# Binding an archaeal cofactor biosynthesis protein with an antibody Fv

A helix-borne methionine is the landmark of this site, which also takes in a histidine-bearing loop and a strand of mixed charged and hydrophobic residues. The target is an archaeal dinitrogenase iron-molybdenum cofactor biosynthesis domain-containing protein. Every structure and binding outcome here is computed, and nothing is measured.

Target sequence: MSVTRVAIGTIGNKGLHDQVSEAFAKAKTFTLVNIEDNKVKDVKVVKNPAASMTHGRGPVVVQALLDHNVKVVIGSEFGPGISAMFDKHRIHRMKVKAKTPVMDVVKEFAFSFLKLCID

Starting Fv: VH: QVHLVQSGAEVKEPGSSVTVSCKASGGSFSYYGYSWVRQAPGQGLEWMGGILPYFETITSAQRFQGRVTFTADESTTTVYMDLSSLRSDDTAVYYCARKREPDEDSTYATLFGAFGSWGQGTLVTVSS VL: EIVMTQSPATLSLSSGERATLSCRASRSVDSALAWYQQKPGQAPRLLIYDASNRATGFSARFAGSGSGTEFTLTISSLQSEDSAIYYCQQYYGSDSLTFGQGTKVEIK

Modelled complex:
């Protein structure tokens, strides 16, 4: 029932074995992880439709993530424009260092989510 | 290169249970999904489910739900499959397999497929 | 569940001939498709992953192609060591992974 889809800005196609990109909107890919009852249930990698754009990435990225039913975004940097759009659509942002392994990010997110549910 | 070594052959009575072990060595244990695949004599391959130890994620194929349990022991780098309520059509070779490590050519990511490393197989015979 | 159907059931060819094996999915699996080679008394061995990527240790004679529902394994010049059963397998989702029934390749 409480399925949460998380999007991580990633540098490649390795899914859970990938690393967090430098900037969320400039990521080559988004790694989408379904978390149900604080457990990883599925993983999918999608290309960032705005990866090769020079400007106007925010609206394109946000719409793509909305189309995938994303509720949480995880990345190293979020520009003020895209941040405002995430806030408008009630998409929660979590900041982590670039090059952090996706495995560790997802584990920390699931652990923090469980702690909030228990408390 | 990960190596998977399974426990020895078993002969079981109908209605009993079996545990097959699969020890992983030569690579990271926790970060990859381990699956169990069985093959009845002269038949094809059937995925039973698996475990991803790092997240404690367990998935069972629908036809085995309620009869199969998957566990992992980090300290011995071993995964286990427990199958209960055995019957004669459970006679098969049981393989453990690990998800392949992604490379720069990978274009599709999942929790459990494709199986890059396989154990040697464990024959489980359920007497009729 | 996604049903994987292989054809032909058996393929008997002479050494040096080109073998073509087909695998069809009952619905799209994108590129989440593997091929395995299994010789008698042995575990399966990963041959192709992500539909077209060849696994380490297999000759360039082996090529996988296709996406969606239609997939092909081609062996461009059969060798005696290629005699085996070949299985396709989808891994599109996380909770149901299914194999085809196999294609036996024999050398005359």
């Amino acid at each position: 029932m409480s399925v949460t889809r998380v999007a991580i800005g990633t540098i490649g196609n390795k899914g859970l074995h990938d690393q967090v990109s430098e900037a969320f909107a400039k990521a080559k890919t988004f790694t989408l992880v379904n978390i149900e009852d604080n457990k990883v249930k599925d993983v999918k990698v999608v290309k960032n439709p705005a990866a090769s754009m020079t400007h106007g990435r925010g609206p394109v990225v946000v719409q793509a993530l909305l189309d995938h039913n994303v509720k949480v975004v995880i990345g190293s940097e979020f520009g003020p424009g895209i941040s405002a759009m995430f806030d408008k659509h009630r998409i929660h942002r979590m900041k982590v260092k670039a090059k952090t392994p996706v495995m560790d990010v997802v584990k920390e997110f699931a652990f923090s989510f469980l702690k909030l549910c228990i408390d | 290169q990960v190596h998977l070594v399974q426990s020895g052959a078993e002969v079981k009575e109908p209605g009993s249970s079996v545990t097959v072990s699969c020890k992983a060595s030569g690579g990271s244990f926790s970060y990859y999904g381990y699956s169990w695949v069985r093959q009845a004599p002269g038949q094809g391959l059937e995925w039973m489910g698996g475990i991803l130890p790092y997240f404690e994620t367990i998935t069972s194929a629908q036809r085995f739900q309620g009869r199969v349990t998957f566990t992992a022991d980090e300290s011995t780098t071993t995964v286990y499959m427990d199958l209960s309520s055995l019957r004669s059509d459970d006679t098969a070779v049981y393989y453990c397999a690990r998800k392949r490590e992604p490379d720069e050519d990978s274009t599709y990511a999942t929790l459990f497929g494709a199986f890059g490393s396989w154990g040697q197989g464990t024959l489980v015979t359920v007497s009729s | 569940e996604i049903v994987m159907t292989q054809s032909p059931a058996t393929l008997s060819l002479s050494s040096g001939e080109r073998a073509t094996l087909s695998c069809r999915a009952s619905r799209s699996v994108d590129s989440a498709l593997a091929w395995y080679q299994q010789k008698p008394g042995q575990a399966p061995r990963l041959l192709i992953y992500d539909a077209s990527n060849r696994a380490t240790g297999f000759s360039a004679r082996f090529a996988g192609s296709g996406s969606g529902t239609e997939f092909t394994l081609t062996i461009s010049s059969l060798q005696s060591e290629d005699s085996a059963i070949y299985y396709c397998q989808q891994y599109y989702g996380s909770d149901s992974l299914t194999f085809g029934q196999g294609t036996k390749v024999e050398i005359k």

Numbering runs sequentially along each chain. At the start, heavy-chain Tyr31, Tyr54 and Phe55 gather around the target's Met103. Heavy-chain Tyr32 and Pro102 meet target His17 in the loop, while heavy-chain Thr57, heavy-chain Leu111 and light-chain Ser94 engage the target strand from Val40 to Val43. Each candidate is built on the best design so far, called the reference, and compared with it.

## Hydrophobic contacts with the strand and helix

The first candidate carries heavy-chain L111I, and predicted affinity decreases sharply. The original leucine, in CDR-H3, lies along target Val40, Lys41, Asp42 and Val43. Isoleucine branches closer to the backbone and may fit differently, but the candidate cannot be placed reliably on the target, so the cause is unclear. The starting design remains the reference.

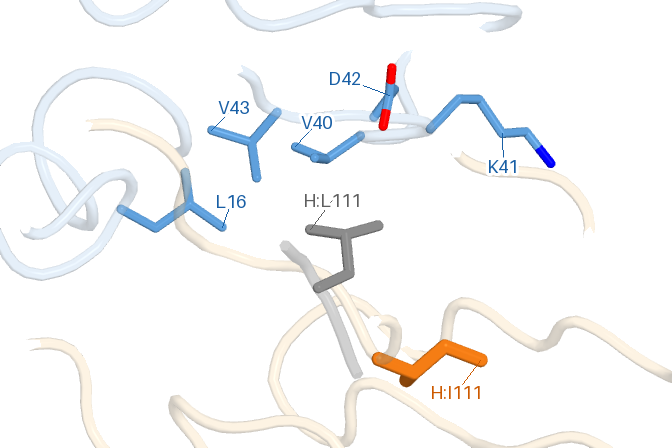
Heavy-chain L111I is overlaid on the reference pose, with the old side chain in gray, the new one in orange, and target Leu16 and Val40 to Val43 in blue. Dashes in these pictures mark polar contacts in a single prediction; the text counts only contacts that most of the models share.

With heavy-chain F55L, predicted affinity is much lower. Phe55, in CDR-H2, rests on a largely hydrophobic patch formed by target Leu16, Val40, Met103, Val106 and Lys107. In this background the aromatic ring may be needed as an anchor, although there is no dependable pose to show what leucine does instead.

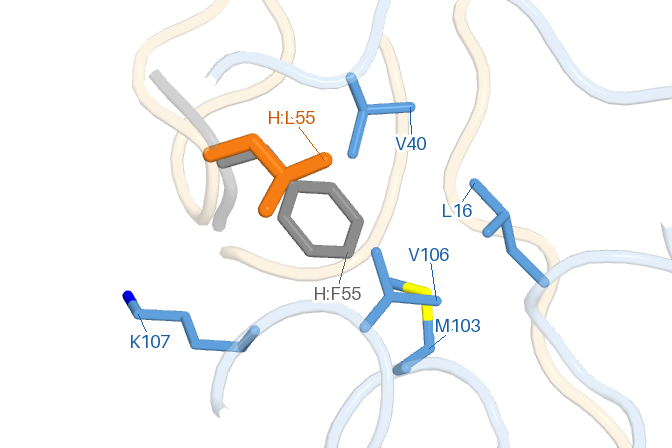
Heavy-chain F55L is overlaid on the reference pose among target Leu16, Val40, Met103, Val106 and Lys107.

## CDR-H3 between the loop and the strand

Heavy-chain D103L is far inferior by the score. The aspartate only grazes target Lys14, and the candidate's binding geometry is uncertain. So light a contact hardly explains the loss. Perhaps the negative charge complements that lysine, or the aspartate helps shape CDR-H3.

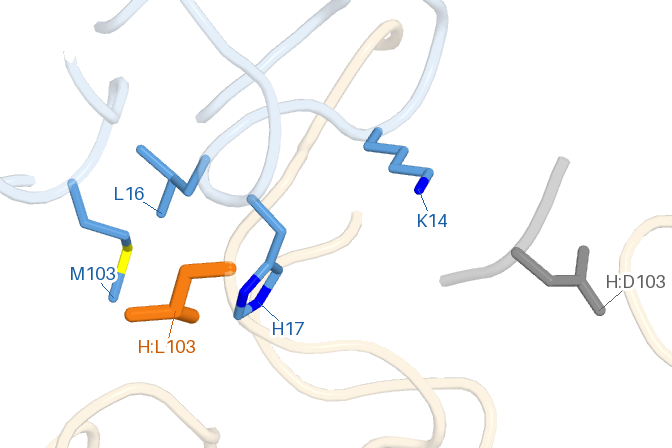
Heavy-chain D103L is superimposed on the reference pose with target Lys14, Leu16, His17 and Met103.

Predicted affinity increases with heavy-chain K99L+L111I, and this candidate becomes the reference. Lys99 has no lasting contact with the target, whereas Leu99 brushes target His17. Ile111 holds target Asp42 and Val43 but gives up Val40 and Lys41, and heavy-chain Ala109 now meets target Lys14.

This candidate differs from the first only by K99L, so that substitution makes the difference when Ile111 is present. Since Leu99 scarcely reaches the target, the benefit may be indirect: removing a charge near the base of CDR-H3 could help that loop settle.

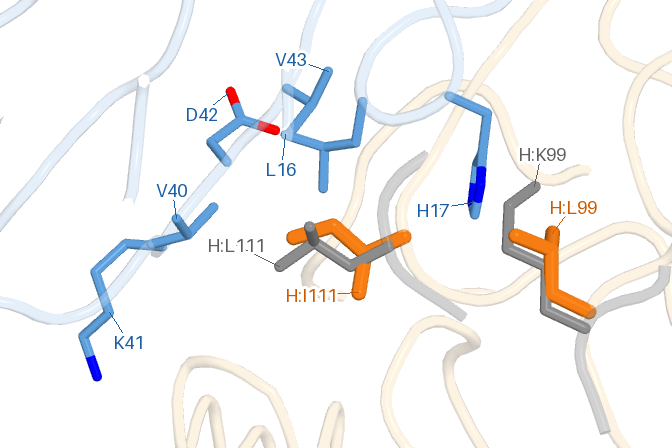
Heavy-chain K99L+L111I is shown with target Leu16, His17 and Val40 to Val43.

## CDR-H1 and CDR-L3

Heavy-chain Y32Q brings a large decrease in predicted affinity. Tyr32 leans against target His17, and with glutamine no trustworthy pose emerges. A flexible amide probably cannot replace the broad surface that an aromatic ring offers a histidine.

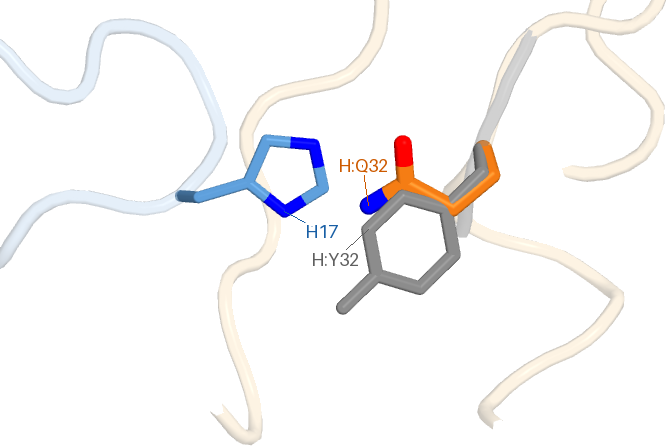
Heavy-chain Y32Q is overlaid on the reference pose beside target His17.

For heavy-chain S106G + light-chain S94P, predicted affinity is far lower. In the reference, heavy-chain Ser106 has a backbone hydrogen bond with target Asn13. Light-chain Ser94 hydrogen-bonds to the target's Lys41 backbone and to Asp42, against which it also rests. The candidate has no reliable placement. Glycine could loosen CDR-H3, while proline removes a hydroxyl and constrains CDR-L3, but their effects cannot be separated.

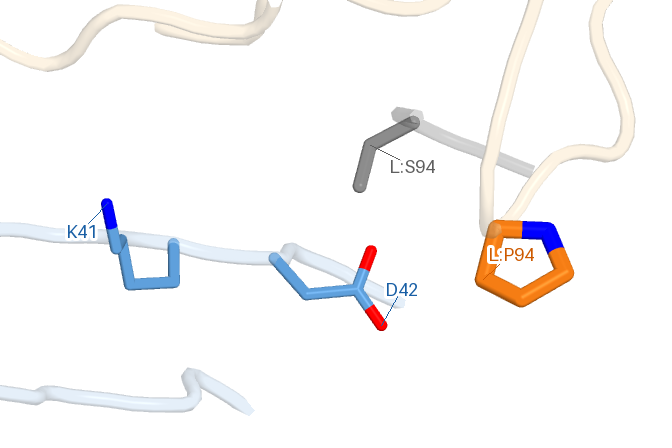
Light-chain S94P is superimposed on the reference pose near target Lys41 and Asp42.

Heavy-chain Y31H is superior by the score and is carried forward with K99L+L111I. Like tyrosine, histidine makes a backbone hydrogen bond with target His17 and sits against target Met103. The smaller, more polar ring thus serves the same partners, and the contacts do not explain the gain.

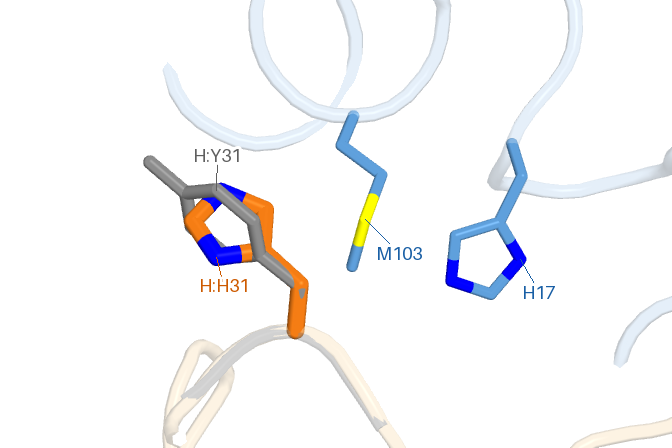
Heavy-chain Y31H is shown with target His17 and Met103.

Predicted affinity decreases steeply with heavy-chain Y32D. Tyrosine's packing against target His17 gives way to a hydrogen bond from aspartate, and heavy-chain Ile111 gains contact with target Lys41. Together with Y32Q, this suggests that ring packing is worth more here than a polar interaction, which must compete with water. Tyr32 stays.

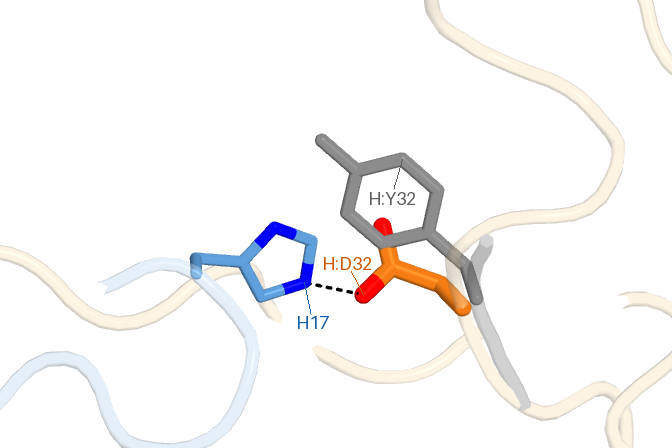
Heavy-chain Y32D is shown beside target His17.

## CDR-H2 at the methionine patch

The heavy-chain F55W candidate has lower predicted affinity. Tryptophan touches the same target residues as phenylalanine and adds a hydrogen bond to the Met103 backbone, but the pose shifts. Heavy-chain Thr107 and Ala109 form backbone-to-backbone hydrogen bonds with target Val45 and Val43, respectively, and light-chain Asp30 makes a salt bridge with target Lys44.

In exchange, heavy-chain Thr57 loses its hydrogen bond to the target's Val40 backbone, and both heavy-chain Ile111 and light-chain Ser94 stop packing against target Asp42. The bulkier ring seems to force a rearrangement that costs more than it returns.

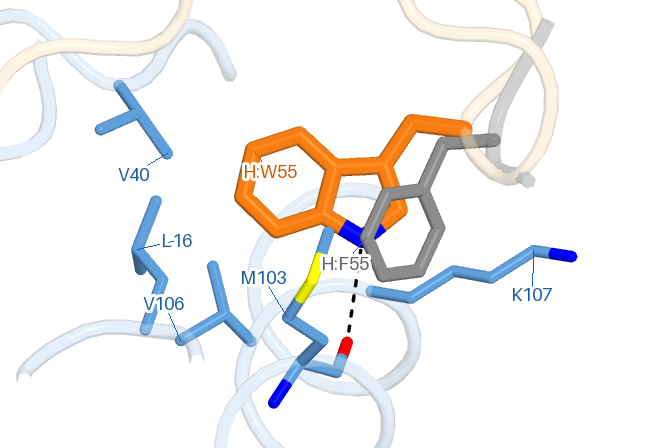
Heavy-chain F55W is shown with the old binder laid onto the new pose, among target Leu16, Val40, Met103, Val106 and Lys107.

Heavy-chain F55L comes next, now in the K99L+L111I+Y31H background, and predicted affinity is higher. Leucine retains target Leu16, Val40, Met103 and Lys107 but no longer reaches Val106, while neighbouring heavy-chain Glu56 gains a salt bridge with target Lys39. This candidate becomes the reference.

The same substitution is strongly disfavored in the starting design. Plausibly, the intervening changes steady the interface enough for a smaller side chain to suffice and the salt bridge to form. A substitution's value depends on its background.

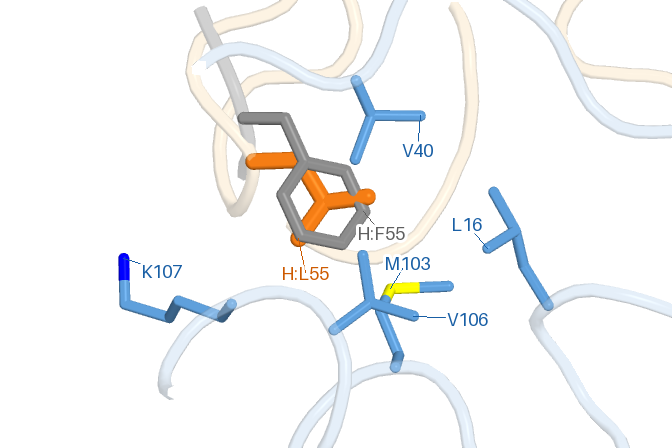
Heavy-chain F55L is shown among target Leu16, Val40, Met103, Val106 and Lys107.

## Along the strand

Light-chain S94E leaves predicted affinity about the same, so the reference stands. Glutamate still lies against target Asp42 but lacks serine's hydrogen bond. Heavy-chain Ala109 trades target Lys14 for Val43 and Val45, and heavy-chain Leu55 loses target Leu16. These changes may offset one another, and the hydrogen bond appears dispensable.

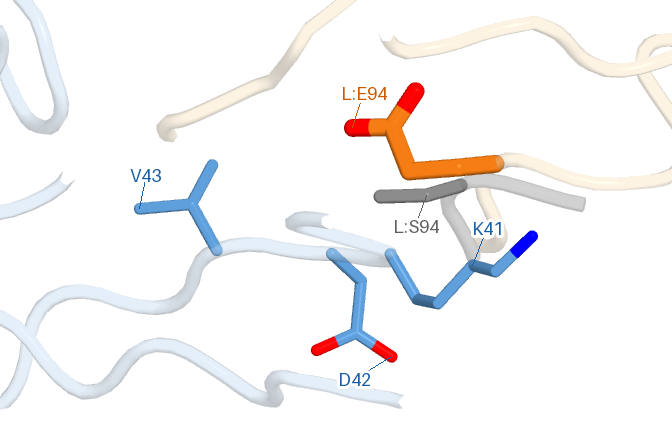
Light-chain S94E is shown with target Lys41, Asp42 and Val43.

The reversion heavy-chain I111L is roughly level by the score, and Ile111 is kept. Leucine covers target Val40, Lys41 and Val43, where isoleucine covers Asp42 and Val43. The Glu56 salt bridge disappears from the heavy-chain interface, as do the contacts of its Leu55 with target Leu16 and its Ala109 with target Lys14. Either isomer serves in this background, which supports K99L as the source of the earlier gain.

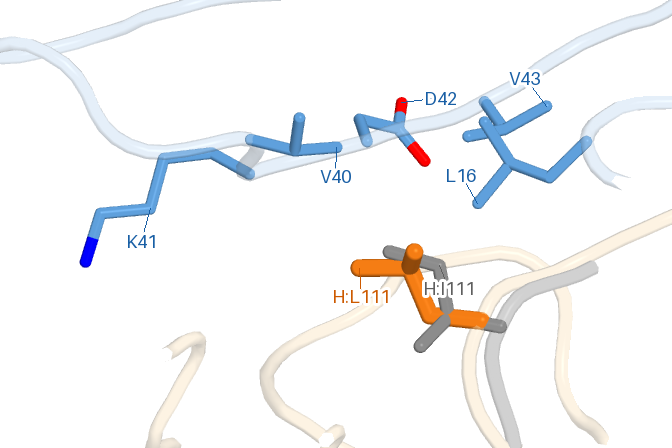
Heavy-chain I111L is shown with target Leu16 and Val40 to Val43.

## Across the helix and strand

Combining heavy-chain L55E + light-chain S94F greatly decreases predicted affinity. In the reference, heavy-chain Leu55 occupies the methionine patch and light-chain Ser94 bonds to target Asp42; the candidate's pose is unresolved. Burying a carboxylate in that patch is probably costly, and phenylalanine may crowd the strand, but neither substitution is tested alone.

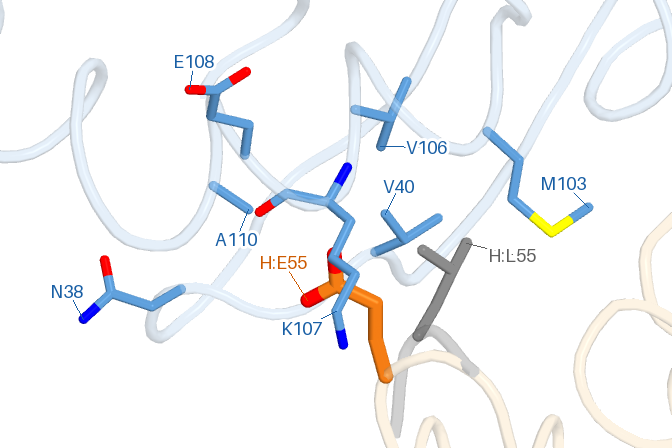
Heavy-chain L55E is overlaid on the reference pose with target residues including Val40, Met103, Val106 and Lys107.

Heavy-chain H31S+T57L is markedly inferior by the score. Ser31 keeps the backbone hydrogen bond with target His17 but loses target Met103. Leu57 touches target Val40 without threonine's hydrogen bond to its backbone. Heavy-chain Leu55 exchanges target Leu16 for Val106, and heavy-chain Glu56 and Ala109 lose their respective salt bridge with target Lys39 and contact with target Lys14. Either substitution, or both, could be responsible.

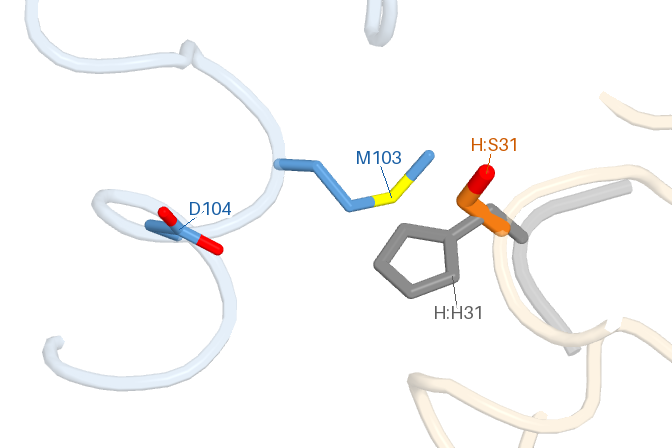
Heavy-chain H31S is shown with target Met103 and Asp104.

## The whole interface

The best design carries heavy-chain Y31H+F55L+K99L+L111I. Its predicted affinity is much higher than that of the start, and its interface is modelled with confidence.

Final Fv: VH: QVHLVQSGAEVKEPGSSVTVSCKASGGSFSHYGYSWVRQAPGQGLEWMGGILPYLETITSAQRFQGRVTFTADESTTTVYMDLSSLRSDDTAVYYCARLREPDEDSTYATIFGAFGSWGQGTLVTVSS VL: EIVMTQSPATLSLSSGERATLSCRASRSVDSALAWYQQKPGQAPRLLIYDASNRATGFSARFAGSGSGTEFTLTISSLQSEDSAIYYCQQYYGSDSLTFGQGTKVEIK

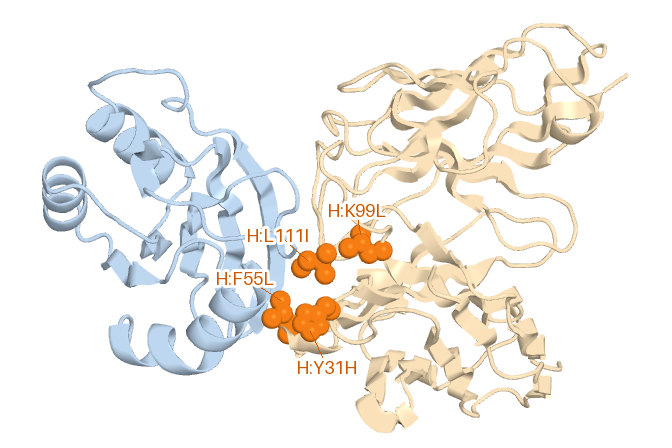
The final complex has the target in pale blue, the binder in pale orange, and side chains that differ from the start as orange spheres.

At the patch around target Met103, the predictions favor a moderately sized hydrophobic residue at heavy-chain position 55: leucine once the other substitutions are present, phenylalanine in the starting background. Nearby, heavy-chain His31 and Tyr54 lay rings against the methionine, and Tyr54, which is never varied, also hydrogen-bonds to target Asp104.

At the loop bearing target Lys14 and His17, they favor an aromatic ring at heavy-chain position 32, leucine over lysine at 99, and retention of heavy-chain Asp103. Along the strand, the preferred design pairs heavy-chain Glu56 with target Lys39 and heavy-chain Thr57 with the target's Val40 backbone. In that design, heavy-chain position 111 accepts isoleucine or leucine, and light-chain position 94 accepts serine or glutamate.

The predictions disfavor glutamine or aspartate at heavy-chain position 32, tryptophan at 55 and leucine at 103. With less certainty, because they appear only in pairs, they also argue against heavy-chain Ser31, Glu55, Leu57 and Gly106, and against proline or phenylalanine at light-chain position 94.